Minibinder design against a pyrimidine/purine nucleoside phosphorylase

The target was pyrimidine/purine nucleoside phosphorylase from Aliivibrio salmonicida.

Target sequence: MLTVNSYFDESVKSIGFEQNKNAISVGVMLPGSYTFGTNAAEKMTVVTGSLTIKRSSDADWVTFSSGEFFSVEGSSSFDVNVEIETAYLCEYL

Starting binder sequence: GRMSADELIREAVREVLRENPALVARLDAQSHVRIRDSGQRIFDREVRRLLPGVSARRKRLLARVFFAALGAALARLRAAQ

Predicted starting complex, target first:
Amino acid sequence: MLTVNSYFDESVKSIGFEQNKNAISVGVMLPGSYTFGTNAAEKMTVVTGSLTIKRSSDADWVTFSSGEFFSVEGSSSFDVNVEIETAYLCEYL
Amino acid sequence: GRMSADELIREAVREVLRENPALVARLDAQSHVRIRDSGQRIFDREVRRLLPGVSARRKRLLARVFFAALGAALARLRAAQ
């Protein structure tokens, strides 16, 4: 089943699905600043564009570009600054 | 504001659980993802409604506390099964 999600007044949209029992989302973020929460731990991969993020444990903001990835703890949150339209893959762990 | 941060968080957690009874009953990996998505929407709505001038730093702190509280609530429900 596909699940369509929209956040932050249509600025972020994703499609969630299952692949081999793994939960996955693919989405797009428009330029803006967002706060995302986590329940399960996540691996985020930038497909095109860039994400500048700060997790609870980060000392400073870190930028990830196309093909790069980062992890976020479960039951936590992170801030995202998006300067250009960015597509991402999120794998729930 | 009129509502303490603790009350906002507790009410938001309760609403997430109330809105998702079938997912809470299952508590598998996909249920946790969908509950998180529901929690994200509910949290953002409540912060905008109740704390419209909140700083980015305070919003980040509130989000961290909210998702920790949601995770703890789900863990207690799973342990009760």
């Amino acid at each position: 089943m596909l699940t369509v999600n929209s956040y932050f007044d249509e600025s972020v949209k994703s499609i969630g699905f299952e692949q081999n029992k793994n939960a996955i989302s693919v989405g797009v973020m428009l330029p803006g600043s967002y706060t995302f929460g986590t329940n399960a731990a996540e691996k985020m991969t930038v497909v095109t564009g860039s994400l500048t993020i700060k997790r609870s444990s980060d000392a400073d903001w870190v930028t990830f570009s196309s093909g790069e990835f980062f992890s976020v703890e479960g039951s936590s949150s992170f801030d995202v600054n998006v300067e250009i339209e960015t597509a991402y893959l999120c794998e729930y762990l | 504001g009129r509502m303490s941060a603790d009350e906002l968080i507790r009410e938001a957690v309760r609403e997430v659980l109330r809105e998702n009874p079938a997912l809470v009953a299952r508590l598998d990996a996909q249920s946790h993802v969908r509950i998180r998505d529901s929690g994200q929407r509910i949290f953002d709505r409540e912060v905008r409604r109740l704390l419209p001038g909140v700083s980015a730093r305070r919003k980040r702190l509130l989000a961290r506390v909210f998702f920790a509280a949601l995770g703890a609530a789900l863990a207690r429900l799973r342990a009760a099964q």

All structures and binding outcomes described here were predicted by computation, and none was measured in an experiment.

The first candidate, Q30L/Q40N/L61E, was compared with the starting design, the initial parent, and its predicted binding was about equivalent. On binder helix 3, L30 traded the target's E18 for M1 and F17, natural partners for a hydrophobic side chain. The shorter N40 kept a hydrogen bond to the target backbone at G37 but lost the one at T35. Position 61, on helix 4, stayed off the interface. A gain and a loss may have cancelled, and the parent was kept.

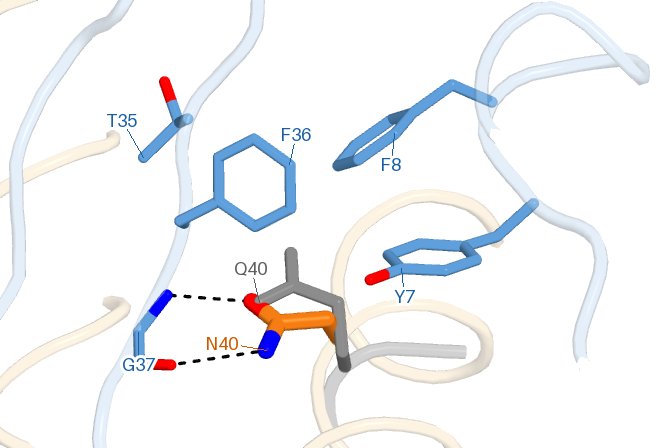
Q40N beside target Y7, F8, T35, F36 and G37, with the old side chain in gray, the new one in orange and target residues in blue. Each close-up shows one of several predicted models, with close polar atoms joined by dashes; some don't hold up in repeat predictions, and the text doesn't count them.

D44S/R64A was predicted to reduce affinity greatly relative to the parent. Binder D44 had rested against target F8, and R64 had made a backbone hydrogen bond with target S77. The candidate could not be placed reliably on the target, so it was unclear which mutation did the damage.

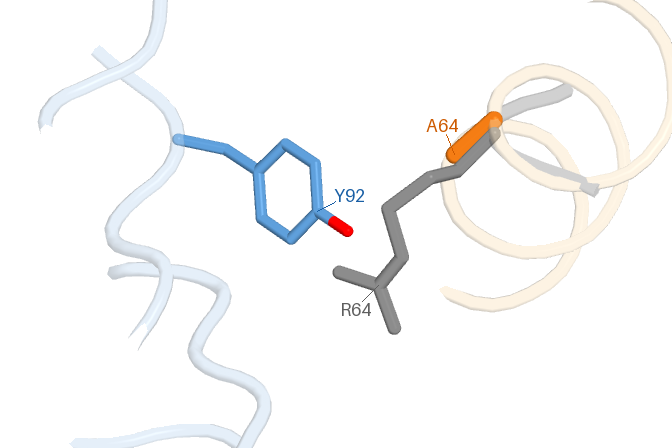
R64A near target Y92, with the old binder overlaid on the new pose.

Modelled binding after Q30L/Q40N/R41E was much weaker, and no dependable complex emerged. Binder R41 had lain against target Y7. Since the other two mutations had been tolerated alongside L61E, suspicion fell on the charge reversal at 41, although it was not tested alone.

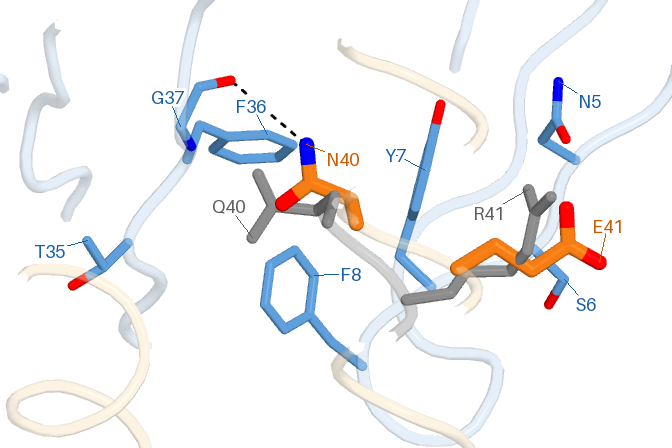
Q40N and R41E with target N5 through F8 and T35 through G37.

Carrying A29P/Q30L/L61E/A63V, the computed complex appeared far more stable than the parent's. Where alanine had made no lasting contact, P29 met target E18, K21 and A23, while L30 added target M1 and F17 and retained E18. On helix 4, A63 had only grazed the target, whereas V63 reached its F36 and G37. E61 remained uninvolved. Added nonpolar packing from both helices plausibly explained the gain, though no single mutation could be credited. This candidate became the parent.

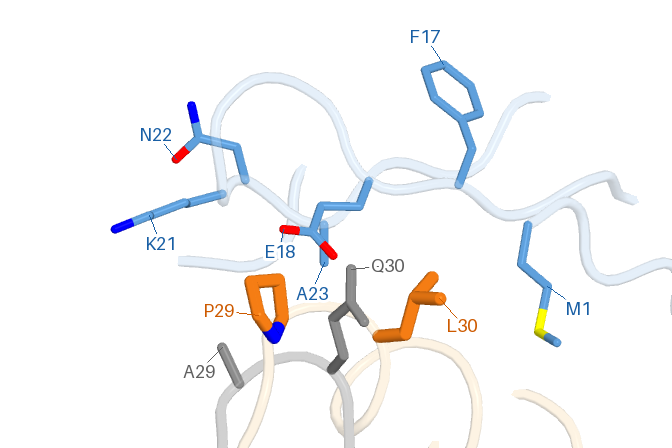
Q30L and A29P among target M1, F17, E18, K21, N22 and A23.

Q40N/R41E was assessed against this new parent, and its predicted binding was worse. Asparagine again lost the hydrogen bond to the target's T35 backbone, along with contact to F8. E41 lay against target Y7 but lacked the arginine's hydrogen bond to target N5. The longer original side chains seemed better able to reach these polar partners.

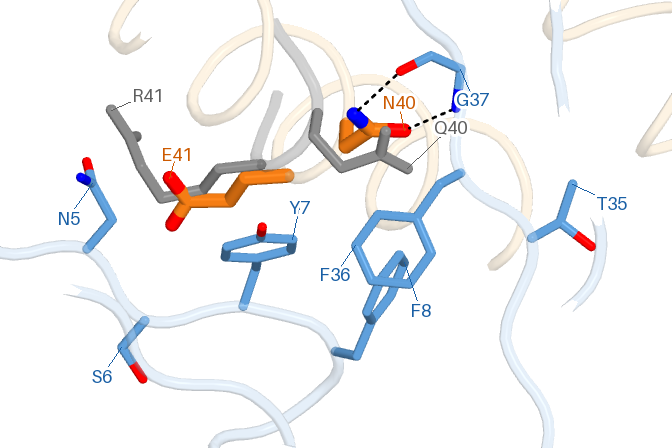
Q40N and R41E beside target N5, Y7, F8 and T35 through G37.

P29A/V63R was expected to lower affinity sharply, and it gave no trustworthy bound structure. It removed the proline that had met target E18, K21 and A23, and put a long, charged residue where valine had fitted against target F36 and G37. Crowding by arginine was a reasonable but unconfirmed explanation.

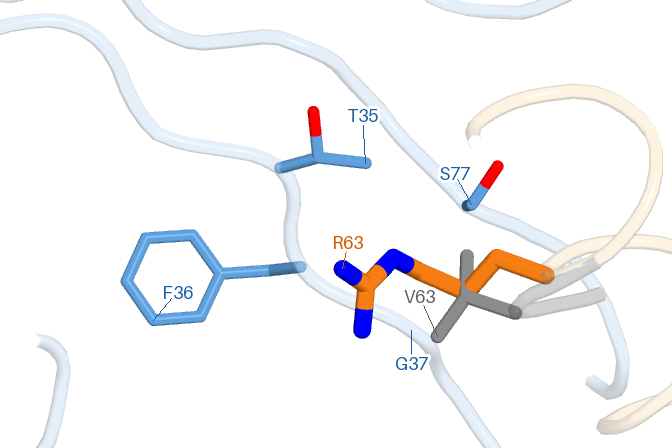
V63R with target T35, F36, G37 and S77.

After D28T/S31N/R34Q/Q40N, computed binding was far weaker, with no reliable placement. Of the replaced residues, only Q40 had been closely engaged, on target Y7, F8 and T35 through G37. Binder R34 had merely brushed target M1, and neither S31 nor the loop residue D28 had held a contact. With Q40N tolerated once before, the contacts did not explain so large a drop.

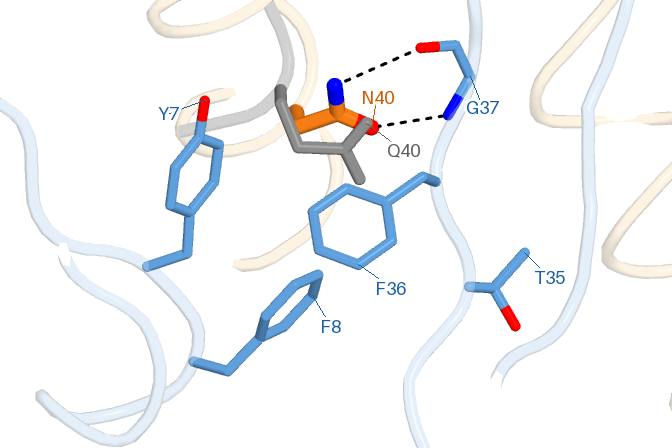
Q40N alongside target Y7, F8, T35, F36 and G37.

With L30W/R41T/K59Y/F67N, the modelled complex looked much less stable than the parent's, and its geometry was uncertain. Tryptophan may have been too bulky for the leucine's place by target M1, F17 and E18, while asparagine removed the ring that had covered target G37 through N39. The contacts of R41 with target N5 and K59 with target T35 were also at stake.

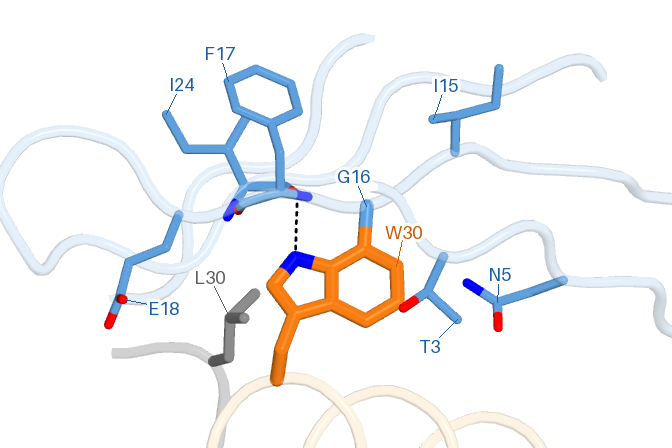
L30W near target T3, N5, I15 through E18 and I24.

The P29A/H32L/R57E/R78L candidate was judged about equal to the parent in predicted binding. A29 only skimmed the proline's former partners, and L32 gave up the histidine's contacts with target A23, A40 and Y92. Positions 57 and 78 stayed clear of the target. New packing of binder L30 and R34 on target T3 may have compensated. Neither P29 nor H32 seemed indispensable, which pointed to V63R in the earlier pair. The parent was retained.

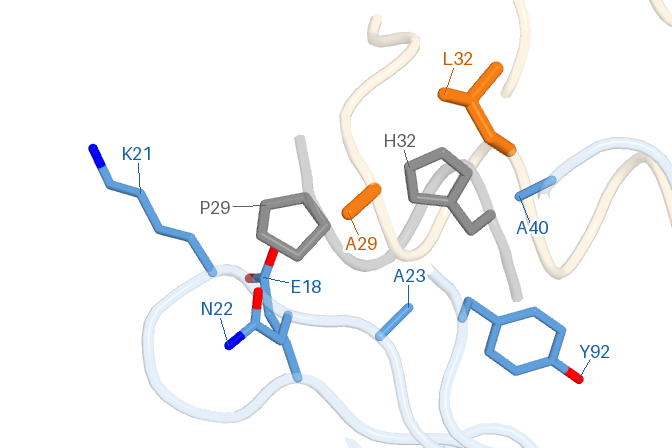
P29A and H32L with target E18, K21, N22, A23, A40 and Y92.

P29M/D37T/F67Q was predicted to cut affinity severely. Binder D37 had hydrogen-bonded with target N5 and Y7, and F67 had lain across target G37, T38 and N39. Threonine lacks the carboxylate and glutamine the flat aromatic face, so either loss could have mattered, but there was no credible bound model to check against.

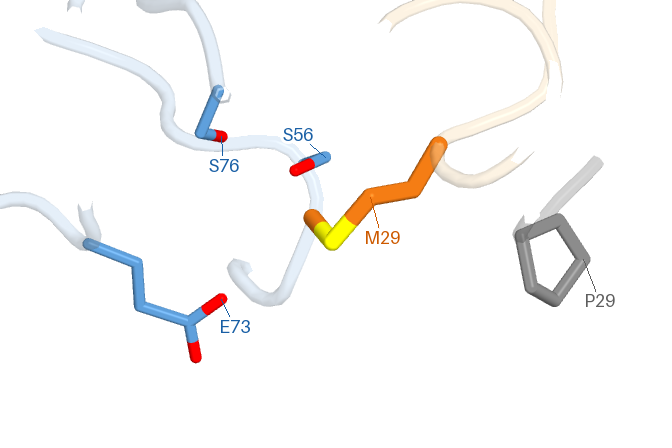
P29M near target S56, E73 and S76, with the old binder superposed on the new pose.

Predicted binding after L30Y/Q40T/R48H/R64N was much weaker, and the binder found no well-defined position. Threonine was probably too short to reproduce the hydrogen bonds from Q40 to the target's T35 and G37 backbone, while tyrosine added bulk beside target F17. Binder R48 had hardly reached target F8 and D9, and R64 had leaned on target S76. Their separate effects could not be resolved.

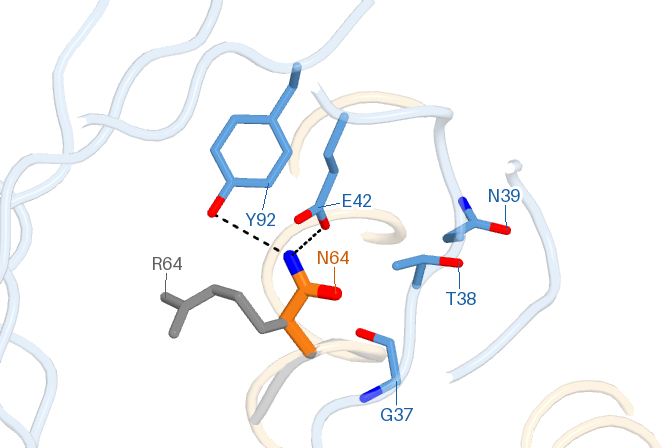
R64N near target G37 through N39, E42 and Y92, with the old binder overlaid on the new pose.

Bearing S31N/V47I/R64A, the predicted complex appeared slightly more stable than the parent's. Positions 31 and 47 had no persistent target contact before or after, and A64 still touched target S76, suggesting that a long side chain was unnecessary there. Binder V63 shifted from target F36 and G37 to T35 and S77, and D37 gained packing on target Y7. The small gain had no clear single source, and all three mutations were carried forward.

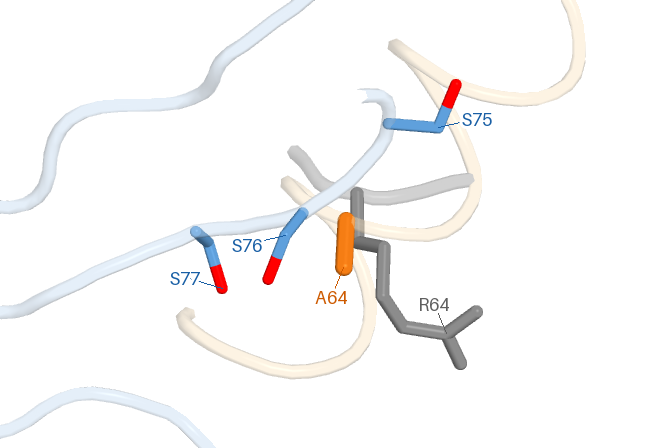
R64A beside target S75, S76 and S77.

D44S/A56P was weighed against the updated parent, and its computed binding was far worse, without a reliable structure. D44 had contacted target F8, whereas A56 had no regular partner. D44S had now appeared in two large losses, and its earlier companion R64A had been tolerated elsewhere. That implicated D44S, although proline could also have distorted helix 4.

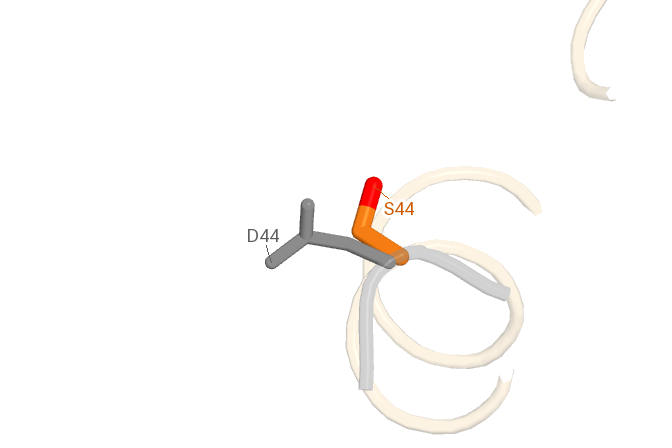
D44S with the old binder superposed on the new pose and no target residue near enough to draw.

L30Q/H32K/Q40N/D44S was expected to diminish affinity greatly, and no convincing complex was obtained. It put a polar residue back beside target M1 and F17, shortened the amide that reached the target's T35 backbone, and again removed the aspartate next to target F8. These changes obscured any effect of lysine at 32, where histidine had met target A23, A40 and Y92.

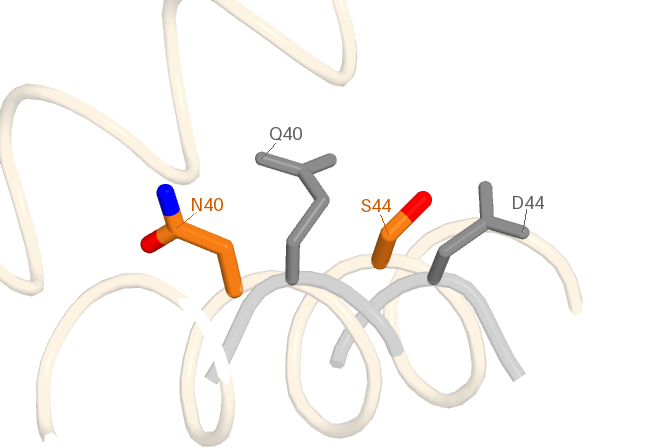
Q40N and D44S with the old binder overlaid on the new pose and no target residue within drawing range.

Following Q40T/A64L/F67H, modelled binding was far weaker. T40 still touched target Y7 and F8 but lost F36 and the backbone hydrogen bonds at T35 and G37, consistent with inadequate reach. H67 kept target G37 and made a backbone hydrogen bond with N39, yet covered less of that stretch than phenylalanine had. L64 extended its contact from target S76 to S77, evidently without offsetting the losses.

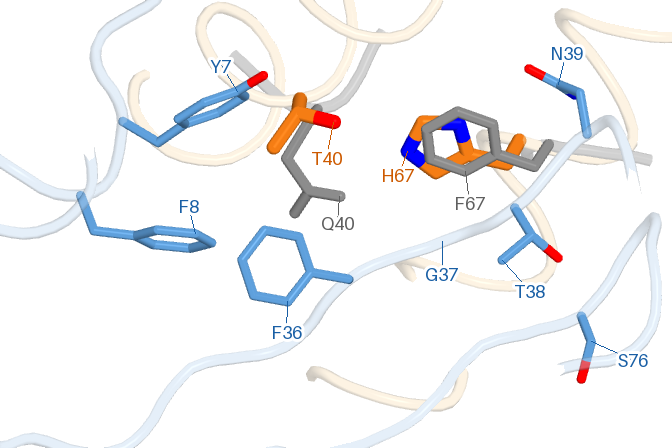
Q40T and F67H with target Y7, F8, F36 through N39 and S76.

With K59N/V63W, the computed complex seemed far less stable, and its arrangement was unresolved. Binder K59 and V63 had both rested on target T35, with the valine also meeting S77. Tryptophan, like arginine before it, may have been too large for position 63, though shortening K59 could have contributed.

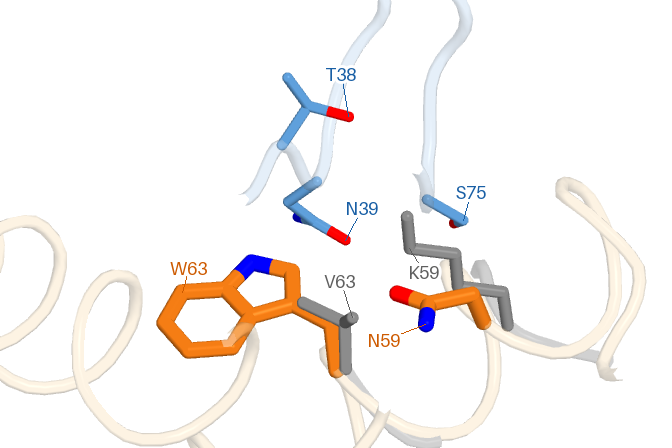
V63W and K59N near target T38, N39 and S75, with the old binder superposed on the new pose.

H32L/V33A/K59R/A68R was set against the parent, and its predicted binding was much worse. L32 made a backbone hydrogen bond with target N39 but left A23, A40 and Y92. The smaller A33 kept target Y92 and lost G16, R59 scarcely reached target T35, and R68 found no stable partner. Because H32L had been tolerated earlier, thinner packing at 33 and 59 was a plausible cause.

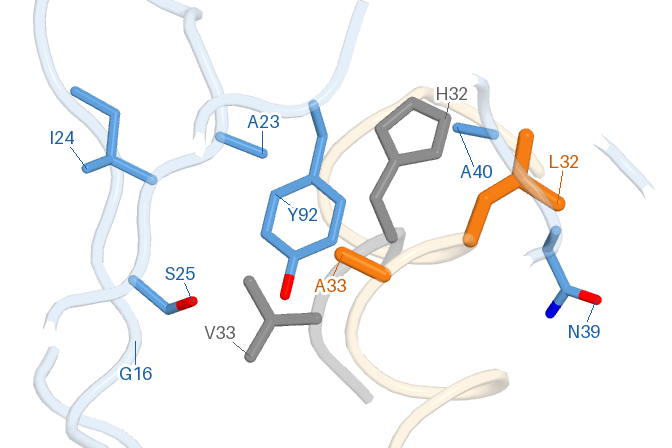
V33A and H32L among target G16, A23 through S25, N39, A40 and Y92.

P29R/L30Y/V33S/F67H was predicted to reduce affinity steeply. New hydrogen bonds did form, from R29 to target N22 and the K21 backbone, from Y30 to target T3 and the M1 backbone, and from H67 to target N39. However, S33 lost target G16, and binder H32 came away from target A40 and Y92. Polar groups must shed water to pair, so the new bonds may not have repaid the loss of nonpolar surface.

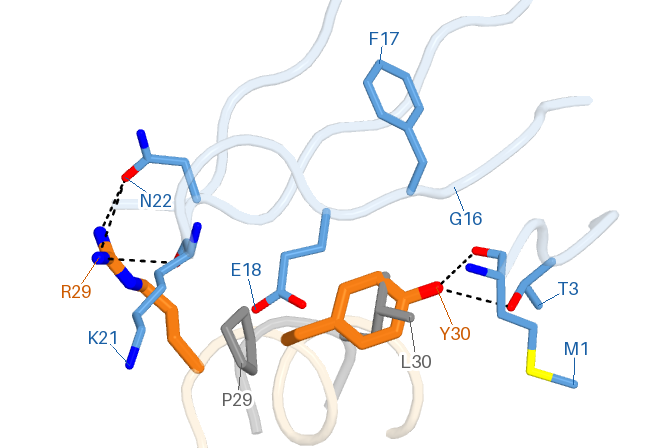
L30Y and P29R with target M1, T3, G16 through E18, K21 and N22.

Computed binding after H32K/S38A was stronger. K32 preserved the histidine's packing on target A23, A40 and Y92 and added a hydrogen bond to the backbone of L93, the target's C-terminal residue. Lysine seemed suited to this site, offering a hydrocarbon stem for packing and an amine at its tip. Binder position 38 remained off the interface, but alanine may have stabilized helix 3, so the credit could not be divided. Both mutations were kept.

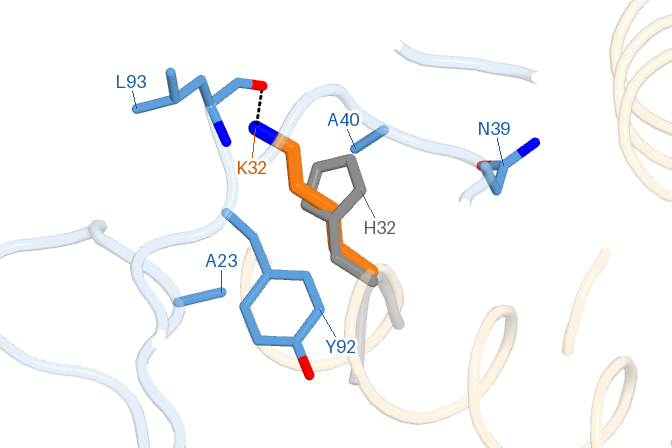
H32K beside target A23, N39, A40, Y92 and L93.

That candidate was the best overall. It differed from the start by A29P/Q30L/S31N/H32K/S38A/V47I/L61E/A63V/R64A, and had far better predicted binding and a confidently modelled interface.

Final binder sequence: GRMSADELIREAVREVLRENPALVARLDPLNKVRIRDAGQRIFDREIRRLLPGVSARRKRELVAVFFAALGAALARLRAAQ

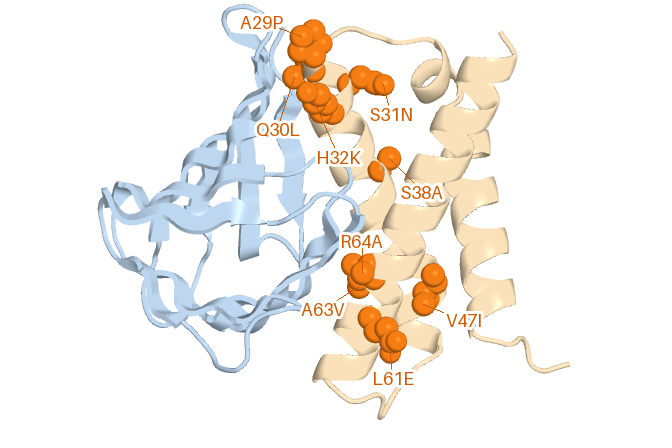
The whole final complex, with the target in pale blue, the binder in pale orange and side chains that differ from the start as orange spheres.

On binder helix 3, the predictions favored moderate nonpolar packing together with polar side chains long enough to reach the target backbone. Leucine at 30 covered target M1, T3 and F17, valine at 33 met target Y92, and proline at 29 met target E18 and K21 but appeared replaceable. Lysine at 32 reached target L93, and glutamine at 40 bridged the target's T35 and G37. Aspartates at 37 and 44 sat against target N5 and F8. R36, never varied, formed a salt bridge with target E42 and a hydrogen bond with Y92.

On helix 4, they favored lysine at 59 by target T35, compact residues at 63 and 64 against target T35, S76 and S77, and phenylalanine at 67 over target G37 through N39. R60, also never varied, paired with target D79.

The predictions disfavored candidates with bulky residues at 63, aromatics at 30, smaller residues at 33, polar replacements at 67, glutamate at 41 or serine at 44, and no candidate that shortened Q40 improved on its parent. Each of these warnings came from combined mutations and remained an inference. Overall, an added hydrogen bond accompanied better predicted binding when the residue making it also kept its packing, and new polar contacts alone were not enough.